# A nanobody against a helical face of a YCII-related protein

Target, a YCII-related domain-containing protein from Actinomycetes: MFVVLLHYTAPESEIDMRLVDHYEWISRHYDAGDFIAAGQQHPREGAVIIARAMPRLRLDAILATDPFVLHRLARYEVIEFRALRTIPELAKYADPLTVPS

Starting nanobody: EVQLVESGGGVVQPGGSLRLSCAASGFALSSYLSYWYRQAAGIERELIASIMPDGRTSYVDSVKGRFTISRDNSENTMYLQMNSLRAEDTGLYYCAAFLLGRSGGILSYWGQGTLVTVSS

The two are predicted to dock like this:
């Protein structure tokens, strides 16, 4: 799974003018099953996206299409983690526990 | 039952003024991201102004200083005051309201549009 931190790099007024385009982008990736959760940071300095496991290059390609990135209003930080434990409602996103490495 | 209705469009001379209204019914406009768009013939609809639930406003450079967006919560109506109108402001003006749904969808409502013609 991934934790994606979106950091705003532009004034609030420029963010507000692109919010709907960003929300439409979020909704497409929810419908595609790429994103599990998303929300605004508190305080309002950016957003957080929880993404399901995928090749890192695919995630980077998805994030590159965010209207905030296309208009140079934000940058991403990506943290990959193995979802070794989840609550039952999220079990389908968990990584296998028994893989030797 | 849920709708946005624009009014106030018309024909005006260059340098003139118009005030557009966008009346909402079936939902509280103050809870939504609210926008004015315009569309000239043969081109893509463009966003021109926004008002946020907390009252913050934003404008594109081409209208900044000439147009003012506002909202009257008691009338559930938002407005666009257009001053110093130019020929390039001619177009169909739409209001729109958006809310991000908890399940990731977007609730969106659009008016039918009101025509503004700036001609000498």
């Amino acid at each position: 799974m991934f934790v994606v931190l979106l950091h705003y790099t532009a004034p609030e007024s420029e963010i507000d003018m692109r919010l709907v385009d960003h929300y439409e982008w979020i909704s497409r990736h929810y419908d595609a099953g790429d994103f599990i959760a998303a929300g605004q940071q508190h305080p309002r300095e950016g957003a957080v996206i929880i993404a399901r496991a995928m090749p890192r290059l695919r995630l980077d390609a998805i994030l590159a299409t965010d209207p905030f990135v296309l208009h140079r209003l934000a940058r991403y930080e990506v943290i990959e983690f193995r979802a070794l434990r989840t609550i039952p409602e999220l079990a389908k996103y968990a990584d296998p526990l028994t893989v030797p490495s | 039952e849920v709708q946005l209705v624009e009014s106030g469009g018309g024909v005006v001379q260059p340098g003139g003024s118009l005030r557009l209204s966008c009346a909402a019914s079936g939902f509280a406009l103050s809870s939504y991201l609210s926008y004015w768009y315009r569309q000239a013939a043969g081109i893509e609809r463009e966003l021109i102004a926004s008002i946020m639930p907390d009252g913050r406003t934003s404008y594109v450079d081409s209208v900044k200083g000439r147009f003012t967006i506002s909202r009257d919560n008691s009338e559930n109506t938002m407005y666009l005051q257009m001053n110093s109108l130019r020929a390039e402001d001619t177009g169909l003006y739409y209001c729109a309201a958006f809310l991000l749904g908890r399940s990731g969808g977007i609730l969106s409502y659009w008016g039918q549009g009101t025509l503004v013609t700036v001609s000498s």

The site was a mostly helical stretch of the target, with a hydrophobic middle (Met17, Leu19, Val20 and Tyr23) flanked by Glu12 and Asp16 at one end and Glu24 at the other. The nanobody covered the middle with Leu33 and Tyr35 of CDR1, framework Leu47, and Phe98 and Leu100 of CDR3. Its CDR2 residues Met52, Arg56 and Ser58 met the Glu12 end, while Ile106 of CDR3 reached the Glu24 end.

Numbering is sequential along each chain and follows no antibody scheme. Every structure and binding outcome here was computed, not measured.

## CDR1 and CDR3 around target Tyr23

The first mutant, L33I in CDR1 with S108K in CDR3, was predicted to boost binding. Ile33 kept leucine's contacts with target Leu19 and Tyr23 and added Val20. Ser108 had lacked a steady partner, whereas Lys108 lay against target Glu24 and formed a salt bridge. Fuller packing, charge pairing or both could explain the gain, and this became the working design.

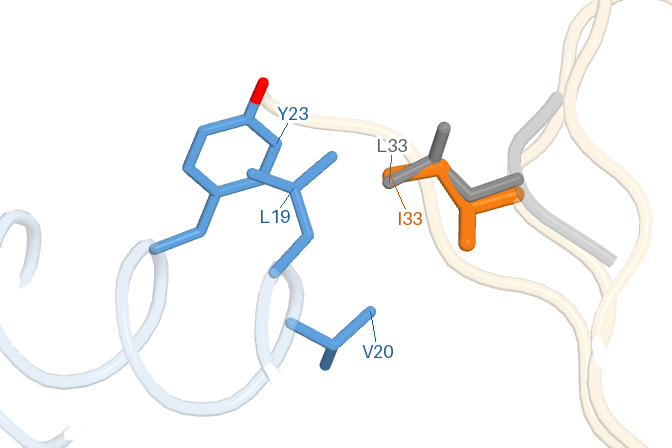
L33I beside target Leu19, Val20 and Tyr23, with the old side chain gray, the new one orange and target residues blue. Throughout, dashed lines are the polar contacts of just the one model drawn; the description keeps to bonds found in a majority of the models.

Pairing I33M with I106L lowered predicted affinity, and neither was kept. Met33 still met target Leu19 and Tyr23 but lost Val20, while Leu106 covered target Tyr23 and Glu24 as isoleucine had. The contacts pointed toward position 33, where a branch close to the backbone may help fill the space beside Val20.

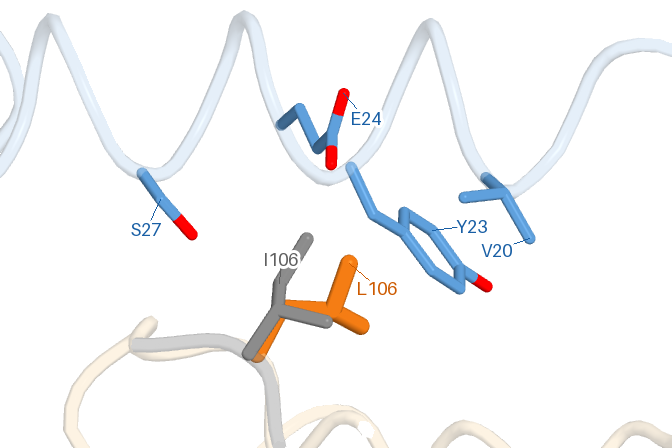
I106L with target Val20, Tyr23, Glu24 and Ser27.

I106L returned alongside L100M, and this mutant outperformed the working design in silico. Leu106 again kept the same partners, while the longer, more flexible Met100 held target Tyr23 and extended to Ile26. The added reach may have helped, although neither change was tested alone. Both were carried forward.

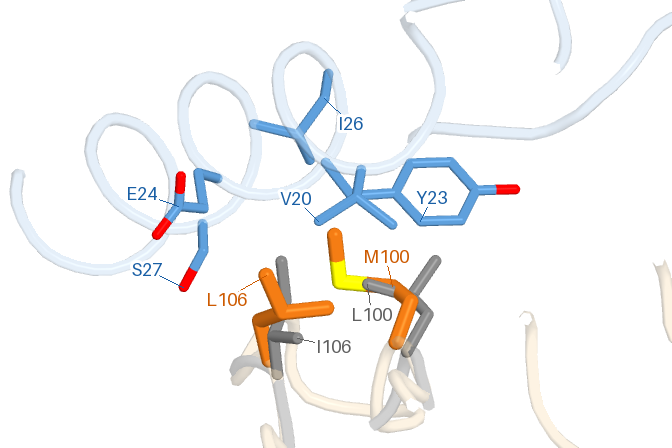
I106L and L100M around target Val20, Tyr23, Glu24, Ile26 and Ser27.

With Y35K and L106W, the nanobody was expected to be a far weaker binder. Tyr35 had rested on target Val20 and hydrogen-bonded to the backbone of Asp16 and Val20, and Leu106 had covered target Tyr23 and Glu24. The mutant could not be placed reliably and was dropped. Lysine may have been a poor substitute for a rigid, hydroxyl-bearing ring, or tryptophan too bulky.

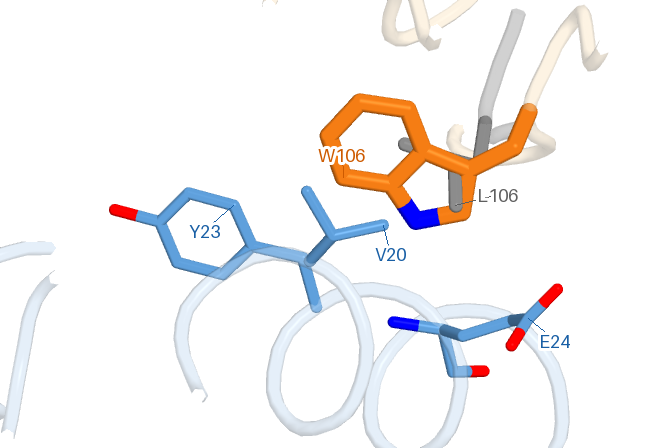
L106W near target Val20, Tyr23 and Glu24.

The CDR3 pair L106I and K108R was predicted to diminish binding. Ile106 touched the same target residues as leucine, and Arg108 preserved the salt bridge to target Glu24, so the contacts did not explain the loss. The working design kept Leu106 and Lys108.

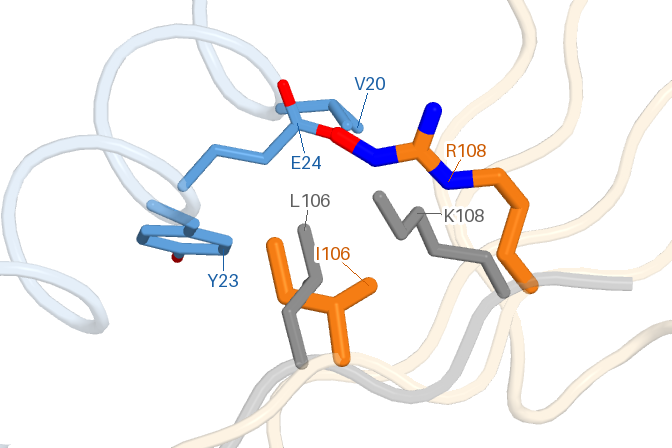
L106I and K108R alongside target Val20, Tyr23 and Glu24.

Y59S in CDR2 and G104D in CDR3 left predicted affinity about the same. Binder position 59 only grazed target Met17, whether tyrosine or serine. Gly104 had made a backbone hydrogen bond to target Ser27, and Asp104 found no lasting contact, which suggested that the bond was dispensable. Neither change was adopted.

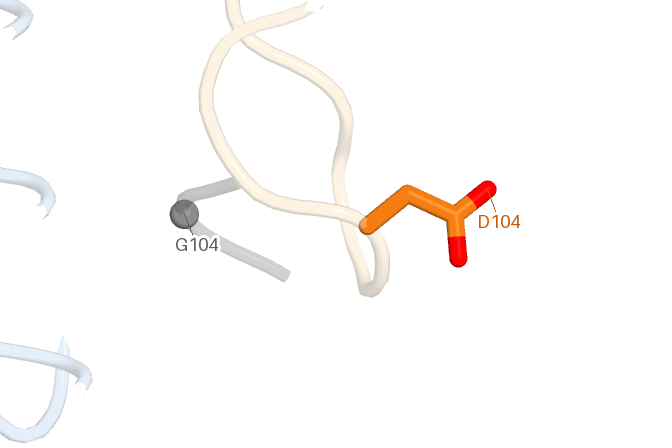
G104D, with the old binder laid onto the new pose and no target residue close enough to draw.

A mutant carrying I33L and K108R underperformed in silico and was set aside. Going back to leucine removed the contact between position 33 and target Val20, and binder Tyr35 lost its hydrogen bond to that residue's backbone. Arg108 still paired with target Glu24. A looser hold on Val20 was a plausible cause, though arginine could not be cleared.

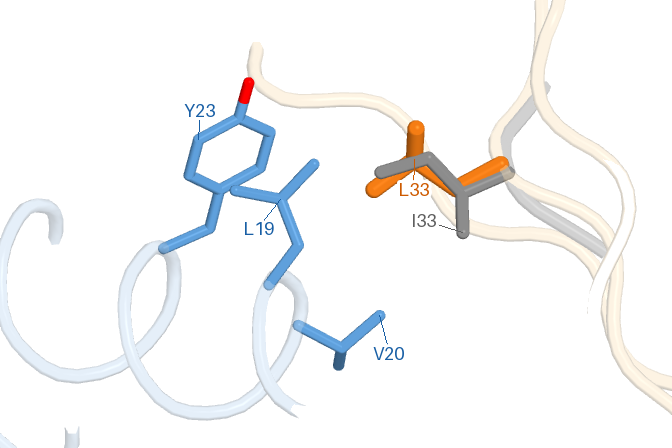
I33L against target Leu19, Val20 and Tyr23.

Predicted affinity was much lower with G104Y and L106F, both in CDR3. Tyr104 gave up glycine's backbone hydrogen bond to target Ser27, and Phe106 lay on target Glu24 and Ser27 instead of Tyr23 and Glu24. Since the bond had been lost before without evident cost, the ring's departure from Tyr23 seemed the likelier problem. Both changes were discarded.

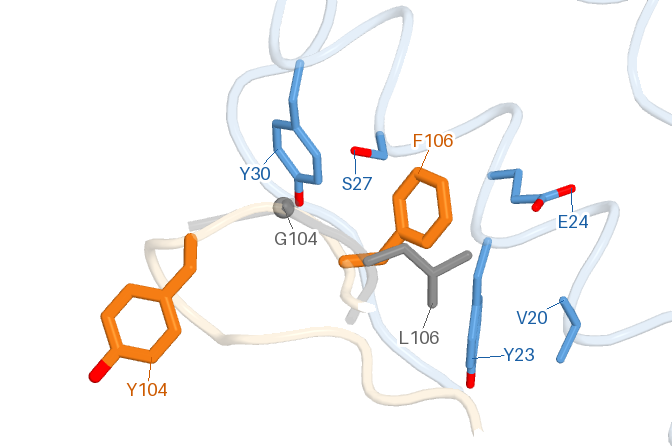
L106F and G104Y with target Val20, Tyr23, Glu24, Ser27 and Tyr30.

I33V together with the CDR3 change S103R was predicted to be harmful and was not kept. Valine retains isoleucine's branch but is a carbon shorter, and it merely brushed target Leu19 where Ile33 had spanned Leu19, Val20 and Tyr23. Arg103 lost only serine's faint touch on target Tyr30. Position 33 therefore appeared to need reach as well as branching.

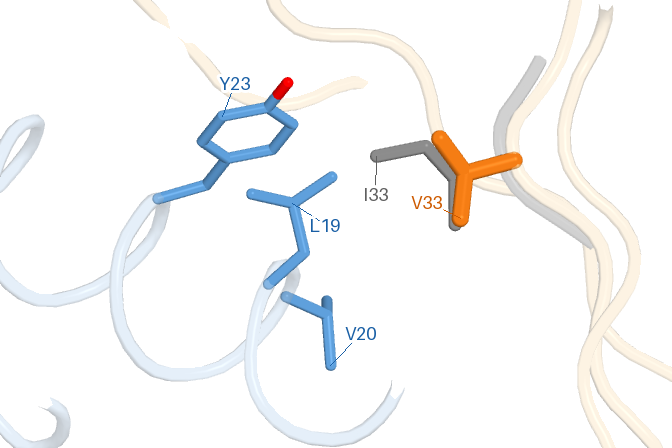
I33V facing target Leu19, Val20 and Tyr23.

The Y35V and L106H mutant was expected to be a weaker binder. Val35 lost tyrosine's hydrogen bonds and scarcely reached target Val20. His106 left target Tyr23, lying on Glu24 and Ser27 and hydrogen-bonding to the latter, while binder Gly104 lost its own bond to Ser27. Binder Met52 replaced Ile33 on target Leu19, and Phe98 gained target Tyr23 and Glu24. These new contacts apparently did not repay the losses, and the working design stood.

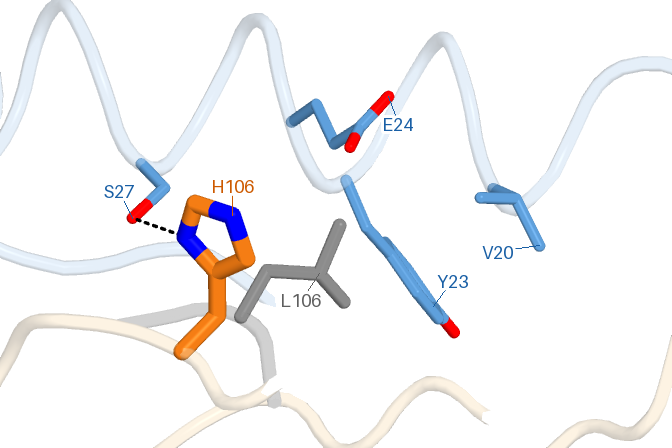
L106H among target Val20, Tyr23, Glu24 and Ser27.

## CDR2, the central contacts and the CDR3 loop

Combining Y35F with S58E was predicted to diminish binding sharply, and the pair was rejected. No dependable pose emerged. Phenylalanine lacks the hydroxyl that tyrosine can offer the target backbone, while glutamate put extra bulk and a negative charge where Ser58 had fitted against target Ser13 and Met17, near the acidic Glu12 and Asp16. Either could have been responsible.

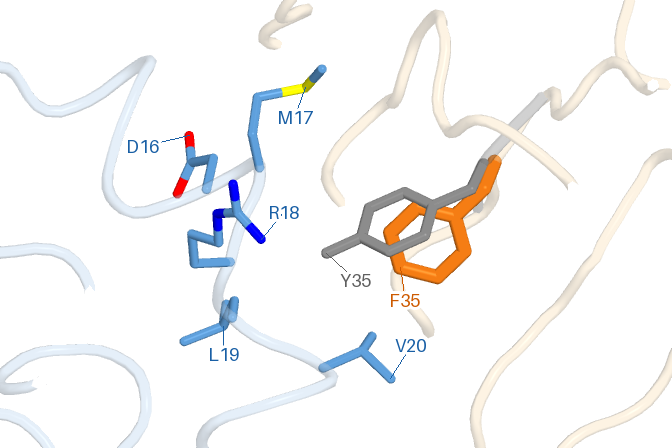
Y35F, with the mutant laid onto the earlier design's pose, beside target Asp16, Met17, Arg18, Leu19 and Val20.

The CDR3 changes G101L and G104E gave higher predicted affinity, and both entered the working design. Position 101 had no steady contact before or after. Glu104 had none either, giving up the backbone bond to target Ser27, and binder Met100 lost target Ile26. The contacts thus did not explain the gain. Replacing glycines might have restricted the loop's motion, but that was conjecture.

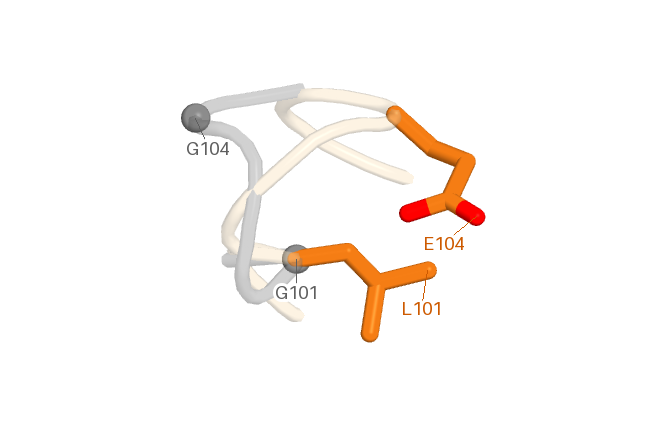
G104E and G101L, with the old binder laid onto the new pose and no target residue near enough to draw.

Against this new working design, I33V with S58Y underperformed badly in silico. Ser58 had been tucked against target Ser13 and Met17, hydrogen-bonded to the Ser13 backbone, and the mutant had no convincing placement. Tyrosine may not have fitted there, while valine at 33 had already been seen to fall short of target Val20 and Tyr23. Neither was retained.

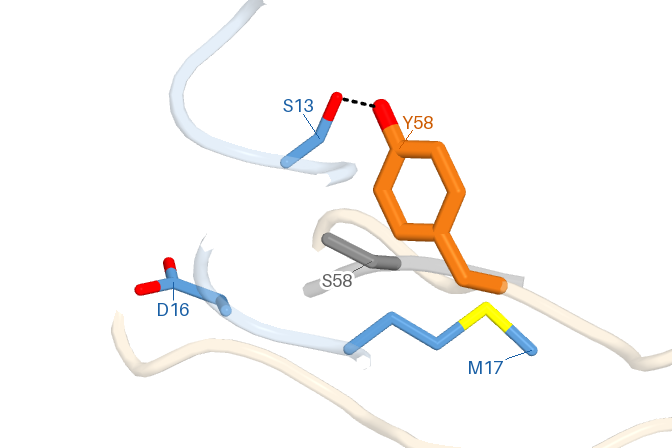
S58Y beside target Ser13, Asp16 and Met17.

When S58Y came with its CDR2 neighbour Y59M, the result was expected to be a far weaker binder and was likewise dropped. The pose was again uncertain. Because Tyr59 had only skimmed target Met17, suspicion fell mainly on the large ring replacing the closely packed Ser58.

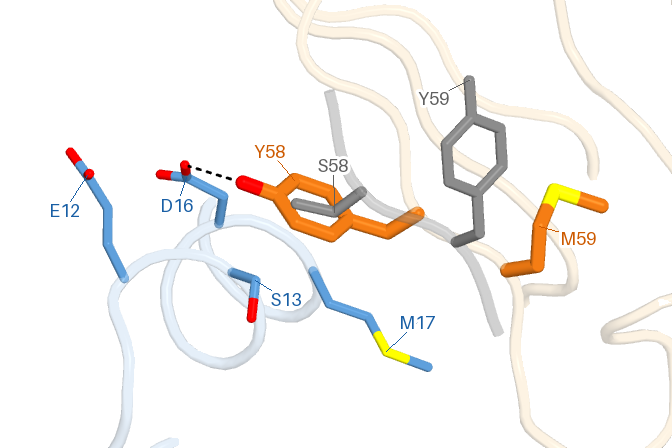
S58Y and Y59M with target Glu12, Ser13, Asp16 and Met17.

I33W plus S58H was predicted to be very harmful, leaving the working design in place. Rings replaced both the isoleucine on target Leu19, Val20 and Tyr23 and the serine on target Ser13 and Met17. Crowding at either spot was plausible, but there was no trustworthy complex in which to check.

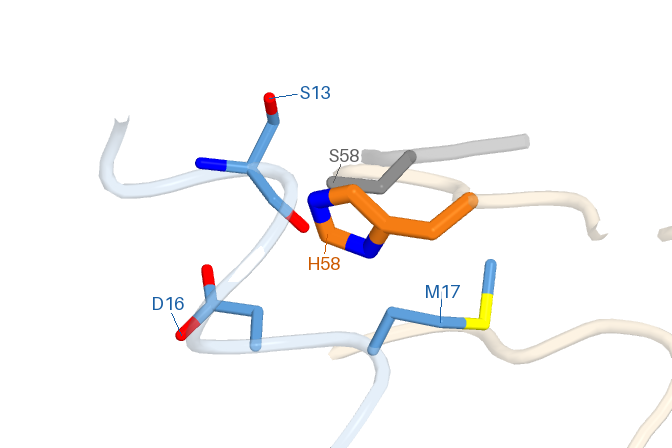
S58H near target Ser13, Asp16 and Met17.

For Y35W with S58T, predicted affinity was far lower, and neither change survived. The nanobody could not be positioned with confidence. Tryptophan is aromatic but holds its hydrogen-bond donor differently from tyrosine, and threonine keeps serine's hydroxyl but adds a methyl group. The bonds to the target backbone at Asp16, Val20 or Ser13 may have depended on exact geometry.

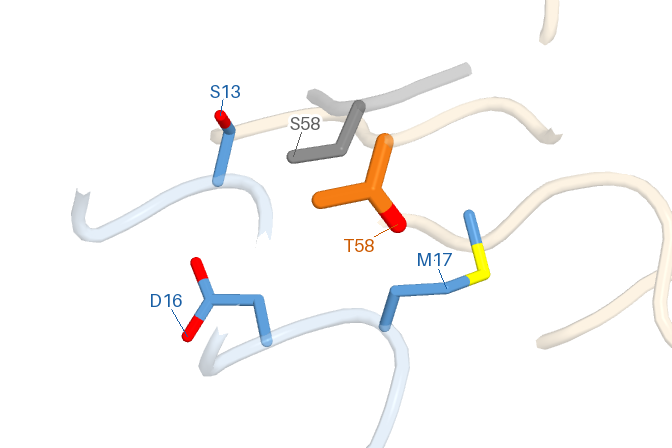
S58T next to target Ser13, Asp16 and Met17.

The CDR3 mutant with F98L and L106I underperformed by a wide margin in silico and was set aside. Phe98 had lain on target Val20 and Leu106 on target Tyr23 and Glu24, but the new pose was too uncertain to read. Earlier designs had docked with Ile106, so losing the broad ring at 98 was the more likely cause.

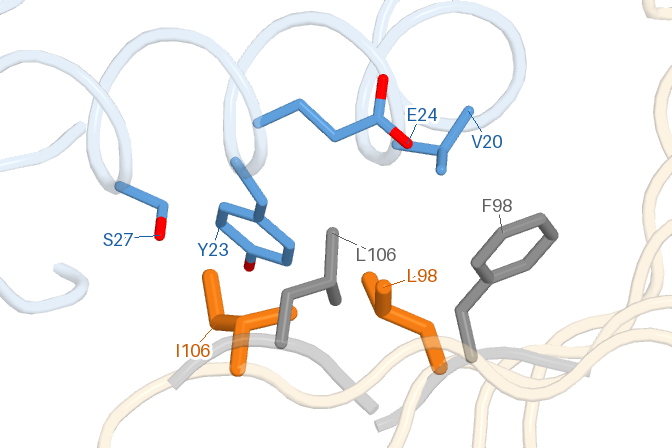
L106I and F98L around target Val20, Tyr23, Glu24 and Ser27.

## The acidic end at target Glu12 and Asp16

A28I in CDR1 with M52F in CDR2 was predicted to diminish binding. Binder position 28 made no steady contact in either form. Phe52 kept methionine's contact with target Asp16 and added Leu19, but binder Ile33 came off target Leu19 and Tyr23. The ring seemed to gain its contact at the expense of Ile33, and the pair was not adopted.

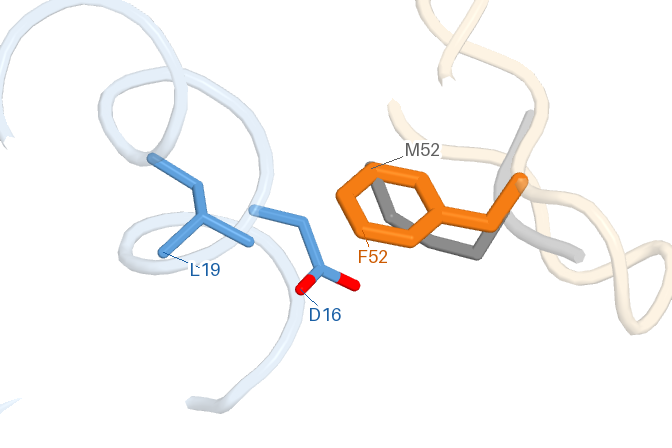
M52F with target Asp16 and Leu19.

With R56G and L106F, predicted affinity was much lower, so the working design stayed. Arg56 had packed against target Glu12 and formed salt bridges with Glu12 and Asp16. Glycine lost all of this, although it also removed a like charge from beside target Arg44. Phe106 again traded target Tyr23 for Ser27, and binder Tyr35 lost its bond to the target Asp16 backbone. New packing of Met52 on target Leu19 and Phe98 on target Tyr23 apparently could not compensate.

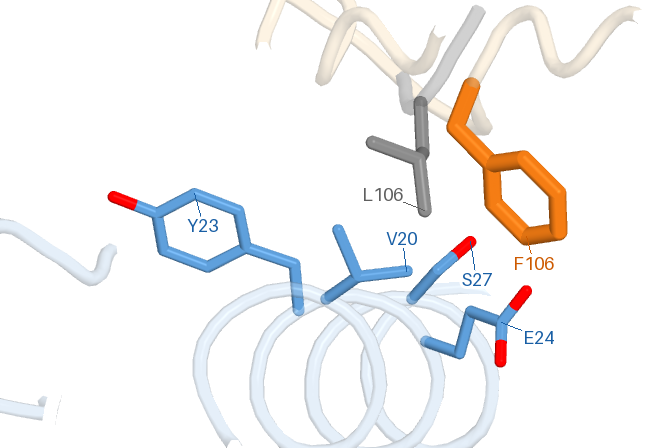
L106F beside target Val20, Tyr23, Glu24 and Ser27.

## The whole interface

The best design carried L33I, L100M, G101L, G104E, I106L and S108K. It was expected to be a far stronger binder than the starting nanobody, and its interface was modelled with confidence.

Final nanobody: EVQLVESGGGVVQPGGSLRLSCAASGFALSSYISYWYRQAAGIERELIASIMPDGRTSYVDSVKGRFTISRDNSENTMYLQMNSLRAEDTGLYYCAAFLMLRSEGLLKYWGQGTLVTVSS

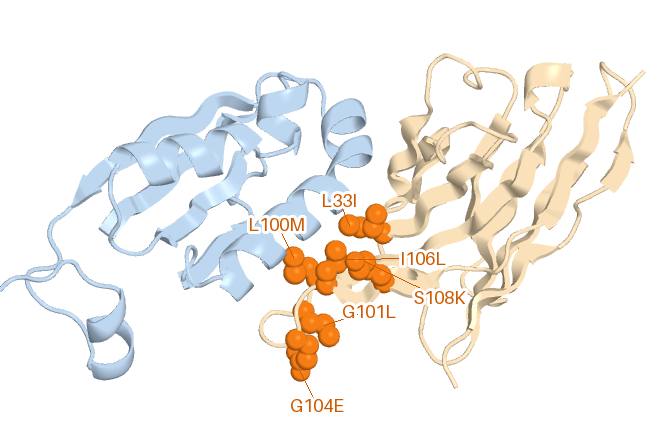
The whole final complex, with the target pale blue, the binder pale orange and side chains that differ from the start as orange spheres.

Because changes always came in pairs, the preferences at single positions remained inferences. Over the target's Leu19, Val20 and Tyr23, the predictions favored closely fitted hydrophobic side chains on the binder: isoleucine at 33, phenylalanine at 98, methionine at 100 and leucine at 106, with Leu47 covering target Met17. They also favored hydroxyls able to reach the target backbone, from tyrosine at 35 and a small serine at 58. Positive charges suited the acidic ends, with binder Arg56 on target Glu12 and Asp16 and binder Lys108 on target Glu24. Binder Leu101 and Glu104 were favored as a pair despite having no steady target contact.

The predictions went against mutants that enlarged the binder's Ser58, replaced Tyr35, reshaped Ile33, shrank Phe98, removed Arg56, swapped Lys108 for arginine or put a ring at 52 or 106. On this helical face they favored exact fit over added bulk, with a complementary charge at each end.